# Side-chain swaps in a nanobody against a metallopeptidase

The target is a metallopeptidase family protein from an Elusimicrobiota bacterium, possibly a single domain of it.

Target sequence: MDMNQFEKIIEEAFNRIPRKFKKILEKENIRLLPRESVPAAVKDKFKNSIVFGVFIGVPHNKRSIFNIQSEPTRIELYKESFVMAFTEQEEMETQIIKTVIHEIGHYFGFSEDELRNYLV

Starting nanobody, numbered sequentially along the chain: QVQLQESGGGLVQAGGSLRLSCAASGSISSIIGMDWDRQAPGKQRELVATITSGGSTKYADSVKGRFTISRDNAKNTVYLQMNSLKPEDTAVYYCNAFLDDSGGYWVLYWGQGTQVTVSS

A model of the two together, with the target as the first chain:
Amino acid sequence: MDMNQFEKIIEEAFNRIPRKFKKILEKENIRLLPRESVPAAVKDKFKNSIVFGVFIGVPHNKRSIFNIQSEPTRIELYKESFVMAFTEQEEMETQIIKTVIHEIGHYFGFSEDELRNYLV
Amino acid sequence: QVQLQESGGGLVQAGGSLRLSCAASGSISSIIGMDWDRQAPGKQRELVATITSGGSTKYADSVKGRFTISRDNAKNTVYLQMNSLKPEDTAVYYCNAFLDDSGGYWVLYWGQGTQVTVSS
Repeated sequence: MDMNQFEKIIEEAFNRIPRKFKKILEKENIRLLPRESVPAAVKDKFKNSIVFGVFIGVPHNKRSIFNIQSEPTRIELYKESFVMAFTEQEEMETQIIKTVIHEIGHYFGFSEDELRNYLV
Repeated sequence: QVQLQESGGGLVQAGGSLRLSCAASGSISSIIGMDWDRQAPGKQRELVATITSGGSTKYADSVKGRFTISRDNAKNTVYLQMNSLKPEDTAVYYCNAFLDDSGGYWVLYWGQGTQVTVSS
């Protein structure tokens, strides 16, 4: 799988999200960022694990007028982690889609039951 | 960090039962799914059972009707009830968890495994 294929799968997952949430992501400039691999600093933090992605930004439970943060909010996804974890292409694509939907859903506070409606 | 601790393995006679437990602890925001794999000597690792956060389950054909996966969300623990055990069930059983940690990372973790030995 190359980065162009990975990006297209991420776009497909994003298109499954309800329009009202897409508008909020655009308004708040929240970016979905595909990456080739997990940064070394992140790898060092995790043992016996494969890191597929991360949400970077102000935590929902700590967001307040007194906790203003300047760092852009973003979601990063790591192509090589999916390649390492899944041997079959169709399974890998399914897991990429599930990961994107789940990360966005947690940002908006979706329950796991609500997220199931968007999974393939 | 998240840690997975398997327990409940051991030696049992054919036709007997064992219950495996896997407790997830540490900086966990939510658990998306948990599963059990096994690896017999000289064989490839295979999926045994999976359970999602919503309670949906899937089983390998070789264990359907004999094994039951369940979870206790309050304890972040998954169980594998193994009934009517056969010598071919002898393996190291591994717990895996697919989760969102408190740092915003989406990660697959695995445990160290627990030995199950079924004597004839």

All structures here are computed, and every effect on binding is judged from those models rather than measured.

Mutant 1. The swap p.Tyr105Phe removes the hydroxyl from a CDR3 tyrosine that rests against the target's Val42, Phe46 and Val54. Is the mutant likely to gain or lose affinity relative to its parent, the best design so far? Result: likely to lose it. No reliable binding pose emerges. Since the ring is retained, the hydroxyl may matter, though the parent's contacts don't show why.

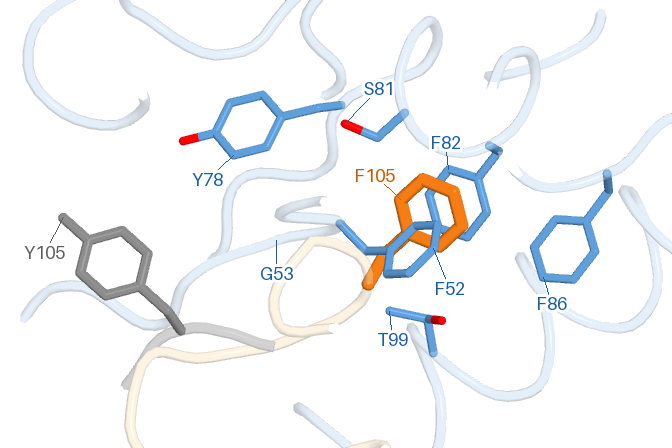
The swap p.Tyr105Phe laid onto the parent's pose near target Phe52, Gly53 and Tyr78, with the old side chain gray, the new one orange and target residues blue. In every panel, a dashed line is a polar contact in that particular model; the text counts only contacts that most of the models share.

Mutant 2. In CDR1, p.Ile32Pro replaces a side chain that leans on His102 in a target helix. Does this weaken or strengthen the modelled association? Result: the prediction is that it weakens it, and the nanobody's placement becomes uncertain. Proline restricts the backbone and lacks an amide hydrogen, which may not suit this loop.

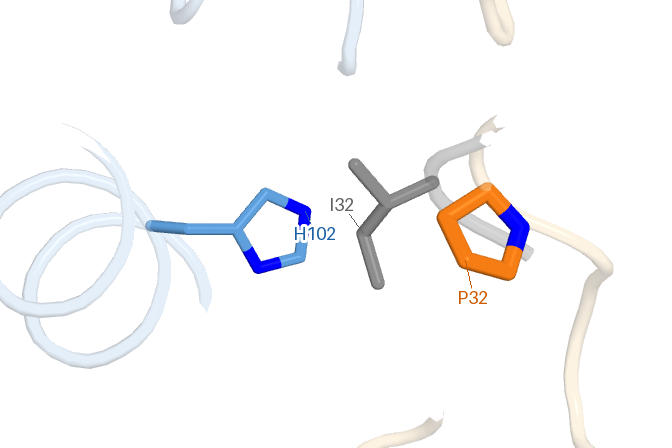
The swap p.Ile32Pro laid onto the parent's pose beside target His102.

Mutant 3. At the same position, p.Ile32Asn puts a polar amide in place of the hydrocarbon touching target His102. Would this be expected to raise or lower binding? Result: neither; predicted binding is about unchanged, and the parent stays. Asn32 lies against target Glu112 instead, while the nanobody's Gln1 loses its hydrogen bond to the backbone of target Lys45. This site apparently does not require a hydrophobic residue.

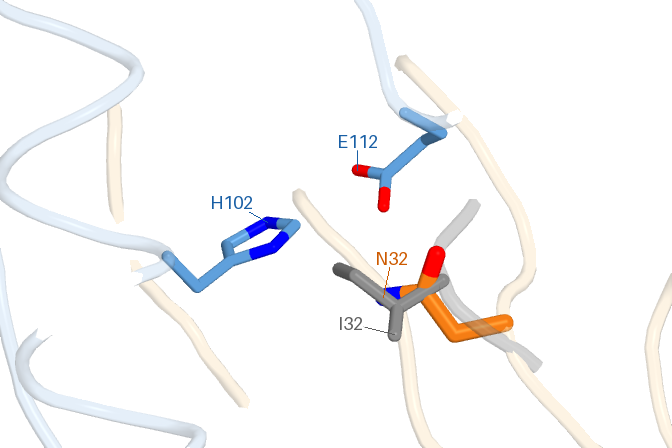
The swap p.Ile32Asn with target His102 and Glu112.

Mutant 4. The swap p.Gly54Ser adds a small polar side chain in CDR2, where glycine only grazes target Arg116. Is affinity likely to rise or fall? Result: likely to fall. The model finds no convincing arrangement for the pair, and the glycine's faint contact does not explain the loss.

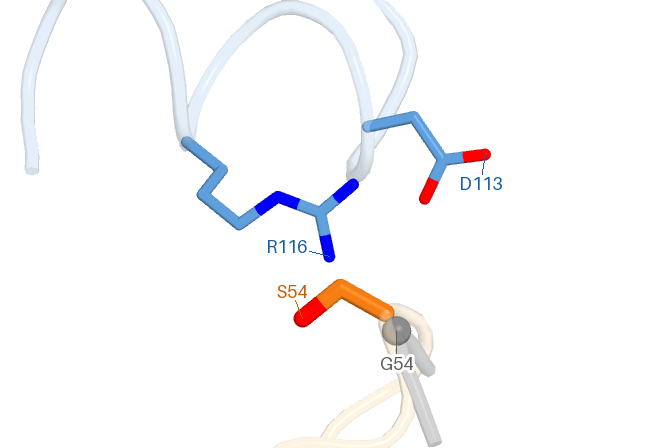
The swap p.Gly54Ser with target Asp113 and Arg116.

Mutant 5. In CDR3, p.Val107Gln changes a valine nestled against target Phe46, Ser49 and Val51. Does it loosen or tighten the computed association? Result: it is predicted to loosen it, leaving no dependable pose. Glutamine is longer and polar, plausibly a poor match for a close, largely nonpolar spot.

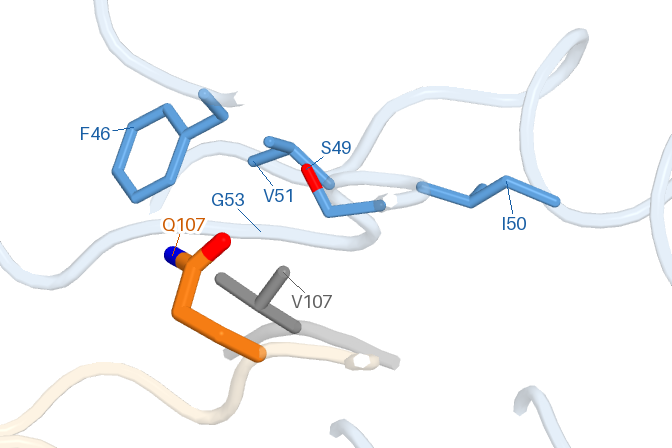
The swap p.Val107Gln laid onto the parent's pose near target Phe46, Ser49 and Val51.

Mutant 6. The swap p.Tyr109Asn replaces a CDR3 ring that lies on target Phe46 and Ser49. Relative to the parent, is binding expected to go up or down? Result: down, most likely. The complex is not modelled with confidence. A short amide probably cannot cover the surface that tyrosine does.

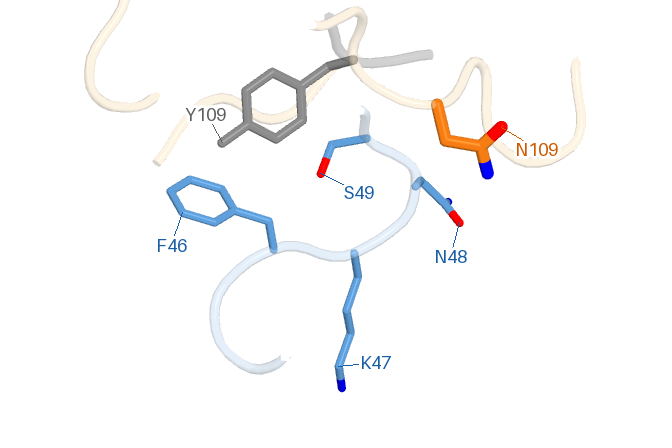
The swap p.Tyr109Asn laid onto the parent's pose near target Phe46, Asn48 and Ser49.

Mutant 7. With p.Tyr105Met, a flexible hydrophobic chain replaces the ring that meets target Val42, Phe46 and Val54. Is the mutant likely to gain or lose affinity? Result: likely to lose it, with the binding mode left unresolved. Hydrophobic character alone seems insufficient here, as the phenylalanine mutant also suggests.

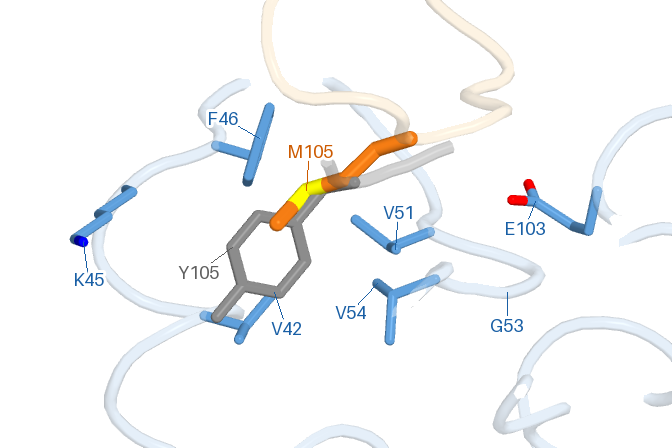
The swap p.Tyr105Met with target Val42, Phe46 and Val54.

Mutant 8. The swap p.Ser30Gly strips the side chain from a CDR1 serine that just brushes target Glu112. Does this weaken or strengthen the modelled association? Result: it weakens it in the prediction, which yields no trustworthy pose. So light a contact hardly accounts for that, though glycine may make the loop too flexible.

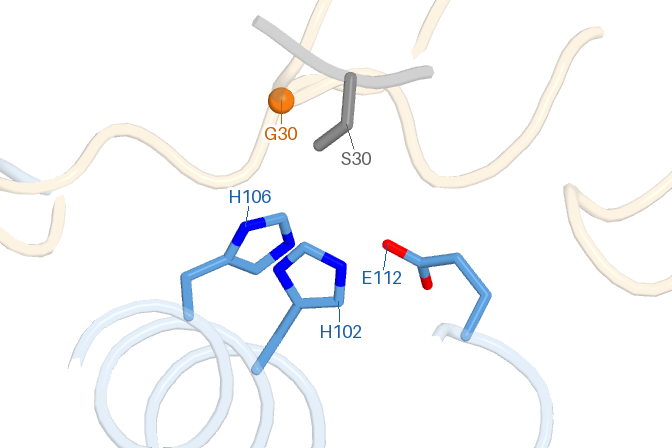
The swap p.Ser30Gly laid onto the parent's pose near target His102, His106 and Glu112.

Mutant 9. The swap p.Tyr105His offers a smaller, more polar ring to target Val42, Phe46 and Val54, the tyrosine's neighbours. Would it be expected to raise or lower binding? Result: lower it, most likely, and the pose is uncertain. Phenylalanine, methionine and histidine all fall short, suggesting that the site favors tyrosine's full combination of ring, reach and hydroxyl.

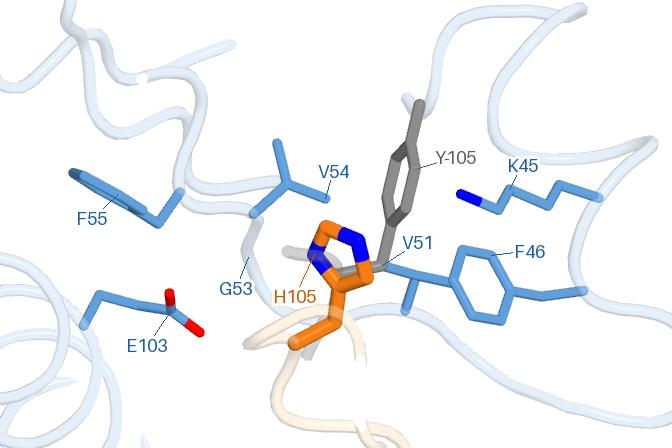
The swap p.Tyr105His with target Phe46, Val51 and Val54.

Mutant 10. In CDR3, p.Asp101Tyr exchanges an aspartate touching target Phe46 for a large aromatic residue. Is a gain or a loss of affinity more likely? Result: a predicted loss, with no clear placement on the target. Pairing aromatic rings can be favorable, but this one may crowd a patch that the nanobody's Tyr105, Val107 and Tyr109 already share.

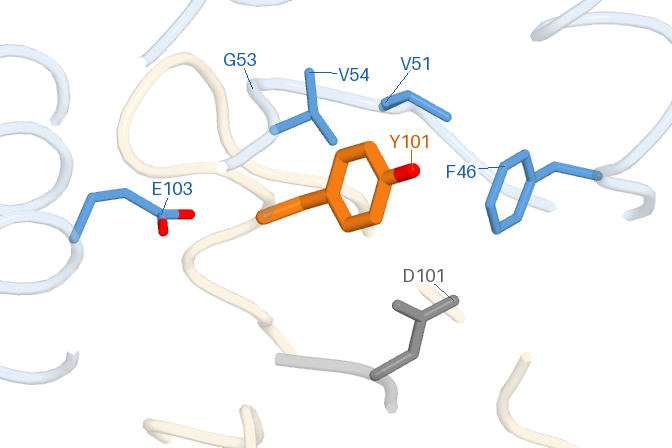
The swap p.Asp101Tyr laid onto the parent's pose near target Phe46, Val51 and Val54.

Mutant 11. The swap p.Phe98Trp enlarges a CDR3 ring that sits against Phe52 on a target strand. Does it strengthen or weaken the predicted association? Result: it is computed to weaken it. No credible pose comes out for this mutant, and the parent's contacts offer no clear reason.

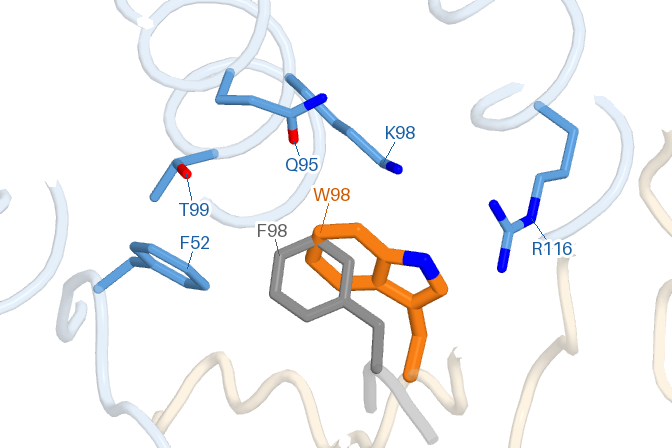
The swap p.Phe98Trp with target Phe52, Gln95 and Thr99.

Mutant 12. The swap p.Val107Ala trims the side chain that touches target Phe46, Ser49 and Val51 down to a methyl group. Relative to the parent, would it be expected to raise or lower binding? Result: it is predicted to raise it, and this mutant becomes the parent. Ala107 touches only target Val51, while the nanobody's Asp100 gains a hydrogen bond to target His102. A smaller residue may let CDR3 settle more comfortably, which would also fit the loss with glutamine.

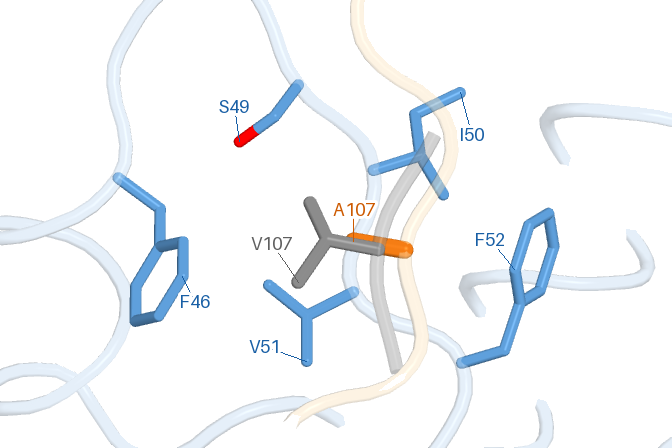
The swap p.Val107Ala with target Phe46, Ser49 and Val51.

Mutant 13. Here p.Phe98Trp and p.Ala107Leu come together, enlarging the residues that meet target Phe52 and Val51, respectively. Is the mutant likely to gain or lose affinity? Result: likely to lose a great deal, and no reliable pose remains. Leucine may overfill the space where alanine fits, but the paired change cannot pin the loss on either swap.

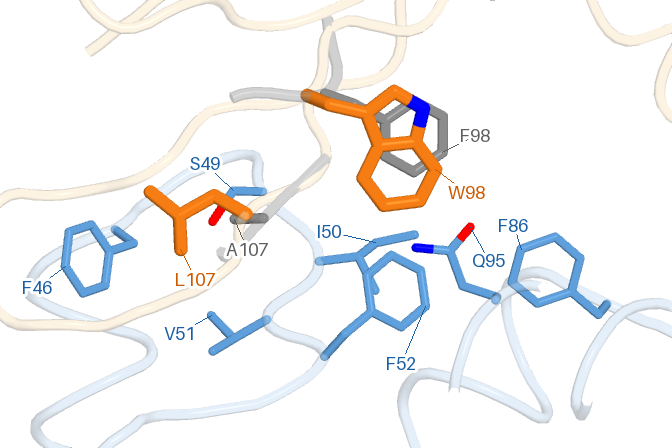
The swaps p.Phe98Trp and p.Ala107Leu with target Phe46, Val51, Phe52 and Phe86.

Mutant 14. This mutant combines p.Gly54Trp, at the glycine skimming target Arg116, with p.Tyr109Arg, at the ring lying on target Phe46 and Ser49. Does the pair weaken or strengthen the modelled association? Result: it is predicted to weaken it sharply, leaving the complex poorly defined. Losing Tyr109 would echo the asparagine mutant, and arginine brings positive charge toward a target loop containing Lys47. Neither swap is tested alone, so that reading is tentative.

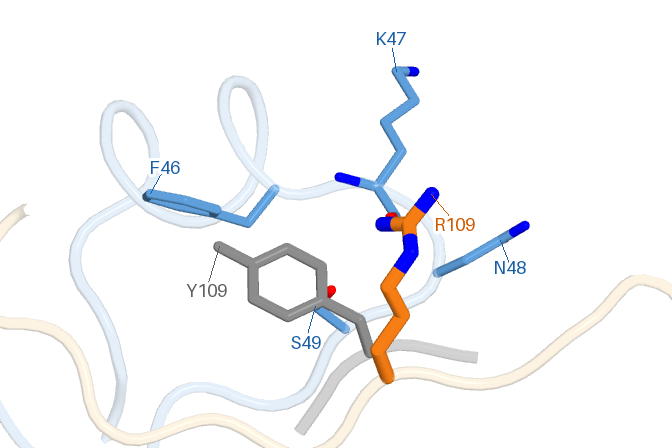
The swap p.Tyr109Arg with target Phe46, Lys47, Asn48 and Ser49.

Mutant 15. Next, p.Ile32Ser is paired with p.Gly54Trp. In the parent, Ile32 presses on target His102 and Glu112, and Gly54 scarcely reaches target Arg116. Should binding be expected to rise or fall? Result: rise, most likely, and both swaps pass into the new parent. Ser32 only brushes the isoleucine's former partners, Trp54 rests on target Arg116, and the nanobody's Ser53 loses a hydrogen bond to that arginine. A broad indole ring can cover arginine in a way the serine of mutant 4 cannot. That may contribute, but the credit belongs to the pair.

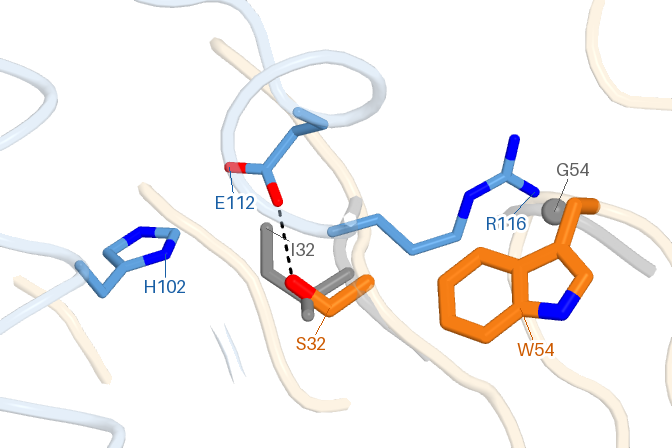
The swaps p.Ile32Ser and p.Gly54Trp with target His102, Glu112 and Arg116.

Mutant 16. The swap p.Phe98Trp is now made in a parent carrying Ser32, Trp54 and Ala107, where Phe98 still touches target Phe52. Is affinity likely to increase or decrease? Result: likely to increase, so this mutant becomes the parent. Trp98 keeps the contact with target Phe52 and also reaches target Phe86, while the nanobody's Tyr109 lets go of target Phe46. The larger ring plausibly bridges the phenylalanines. Since the same swap loses ground in mutant 11, its benefit appears to depend on the other changes.

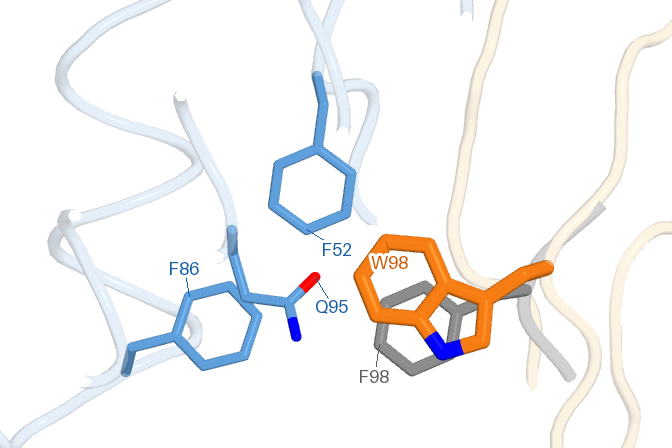
The swap p.Phe98Trp with target Phe52, Phe86 and Gln95.

Mutant 17. In CDR3, p.Gly104Ala accompanies p.Tyr109Val. Gly104 forms a backbone-to-backbone hydrogen bond with target Phe55, and Tyr109 rests on target Ser49. Do these swaps weaken or strengthen the computed association? Result: they are predicted to weaken it greatly, with no convincing pose. An added methyl could disturb the backbone pairing, and valine lacks tyrosine's broad face. Either or both may be responsible.

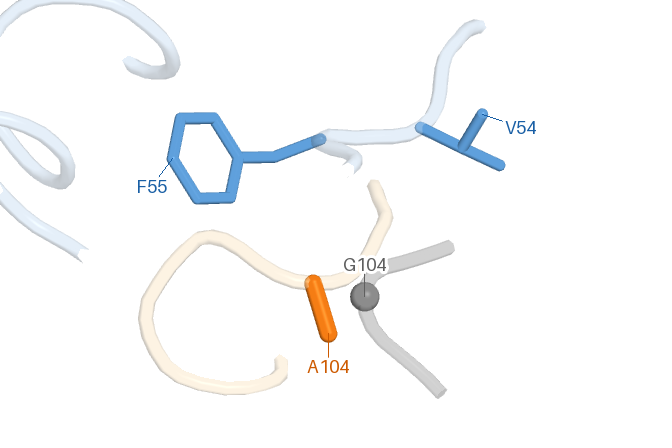
The swap p.Gly104Ala with target Val54 and Phe55.

The best design overall is mutant 16, which carries p.Ile32Ser, p.Gly54Trp, p.Phe98Trp and p.Val107Ala. Its interface is modelled with confidence, and its predicted binding is far better than that of the starting nanobody.

Final sequence: QVQLQESGGGLVQAGGSLRLSCAASGSISSISGMDWDRQAPGKQRELVATITSWGSTKYADSVKGRFTISRDNAKNTVYLQMNSLKPEDTAVYYCNAWLDDSGGYWALYWGQGTQVTVSS

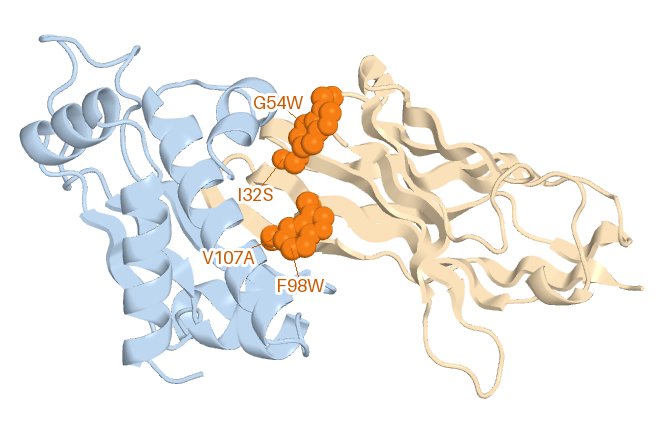
The whole final complex, with the target pale blue, the nanobody pale orange and the side chains that differ from the start shown as orange spheres.

So what does this target want from a binder? The predictions favor a CDR3 that pairs its backbone with the target stretch from Asn48 to Phe55, most of which is strand. The nanobody's Gly104 bonds to target Phe55, Trp106 to target Phe52 and Gly53, Leu108 to target Ile50, and framework Trp110 to target Asn48.

Around that pairing, the models favor large rings with one small residue among them. On the nanobody, keep Tyr105 against target Val42, Phe46, Val51 and Val54, and keep Tyr109 against target Ser49. Position 107 does best as alanine, facing target Val51. The nanobody's Trp106, never varied, covers target Phe52, Thr99 and His102. Tryptophan at position 98 spans target Phe52 and Phe86, but is favored only with the other final swaps in place.

The target's helical surface takes a more polar mix. In the final model, the nanobody's Asp100 hydrogen-bonds to target His102 and His106, despite the like charge of target Glu103 nearby. The nanobody's Ser32 hydrogen-bonds to target Glu112, and its Trp54 lies across target Glu112, Asp113 and Arg116; those two swaps are supported only as a pair.

On the nanobody, the predictions argue against replacing Tyr105 or Tyr109, lengthening the side chain at 107, or introducing glycine at 30, proline at 32, serine at 54 or tyrosine at 101. Gly104 is also safer left alone, although it is changed only in combination.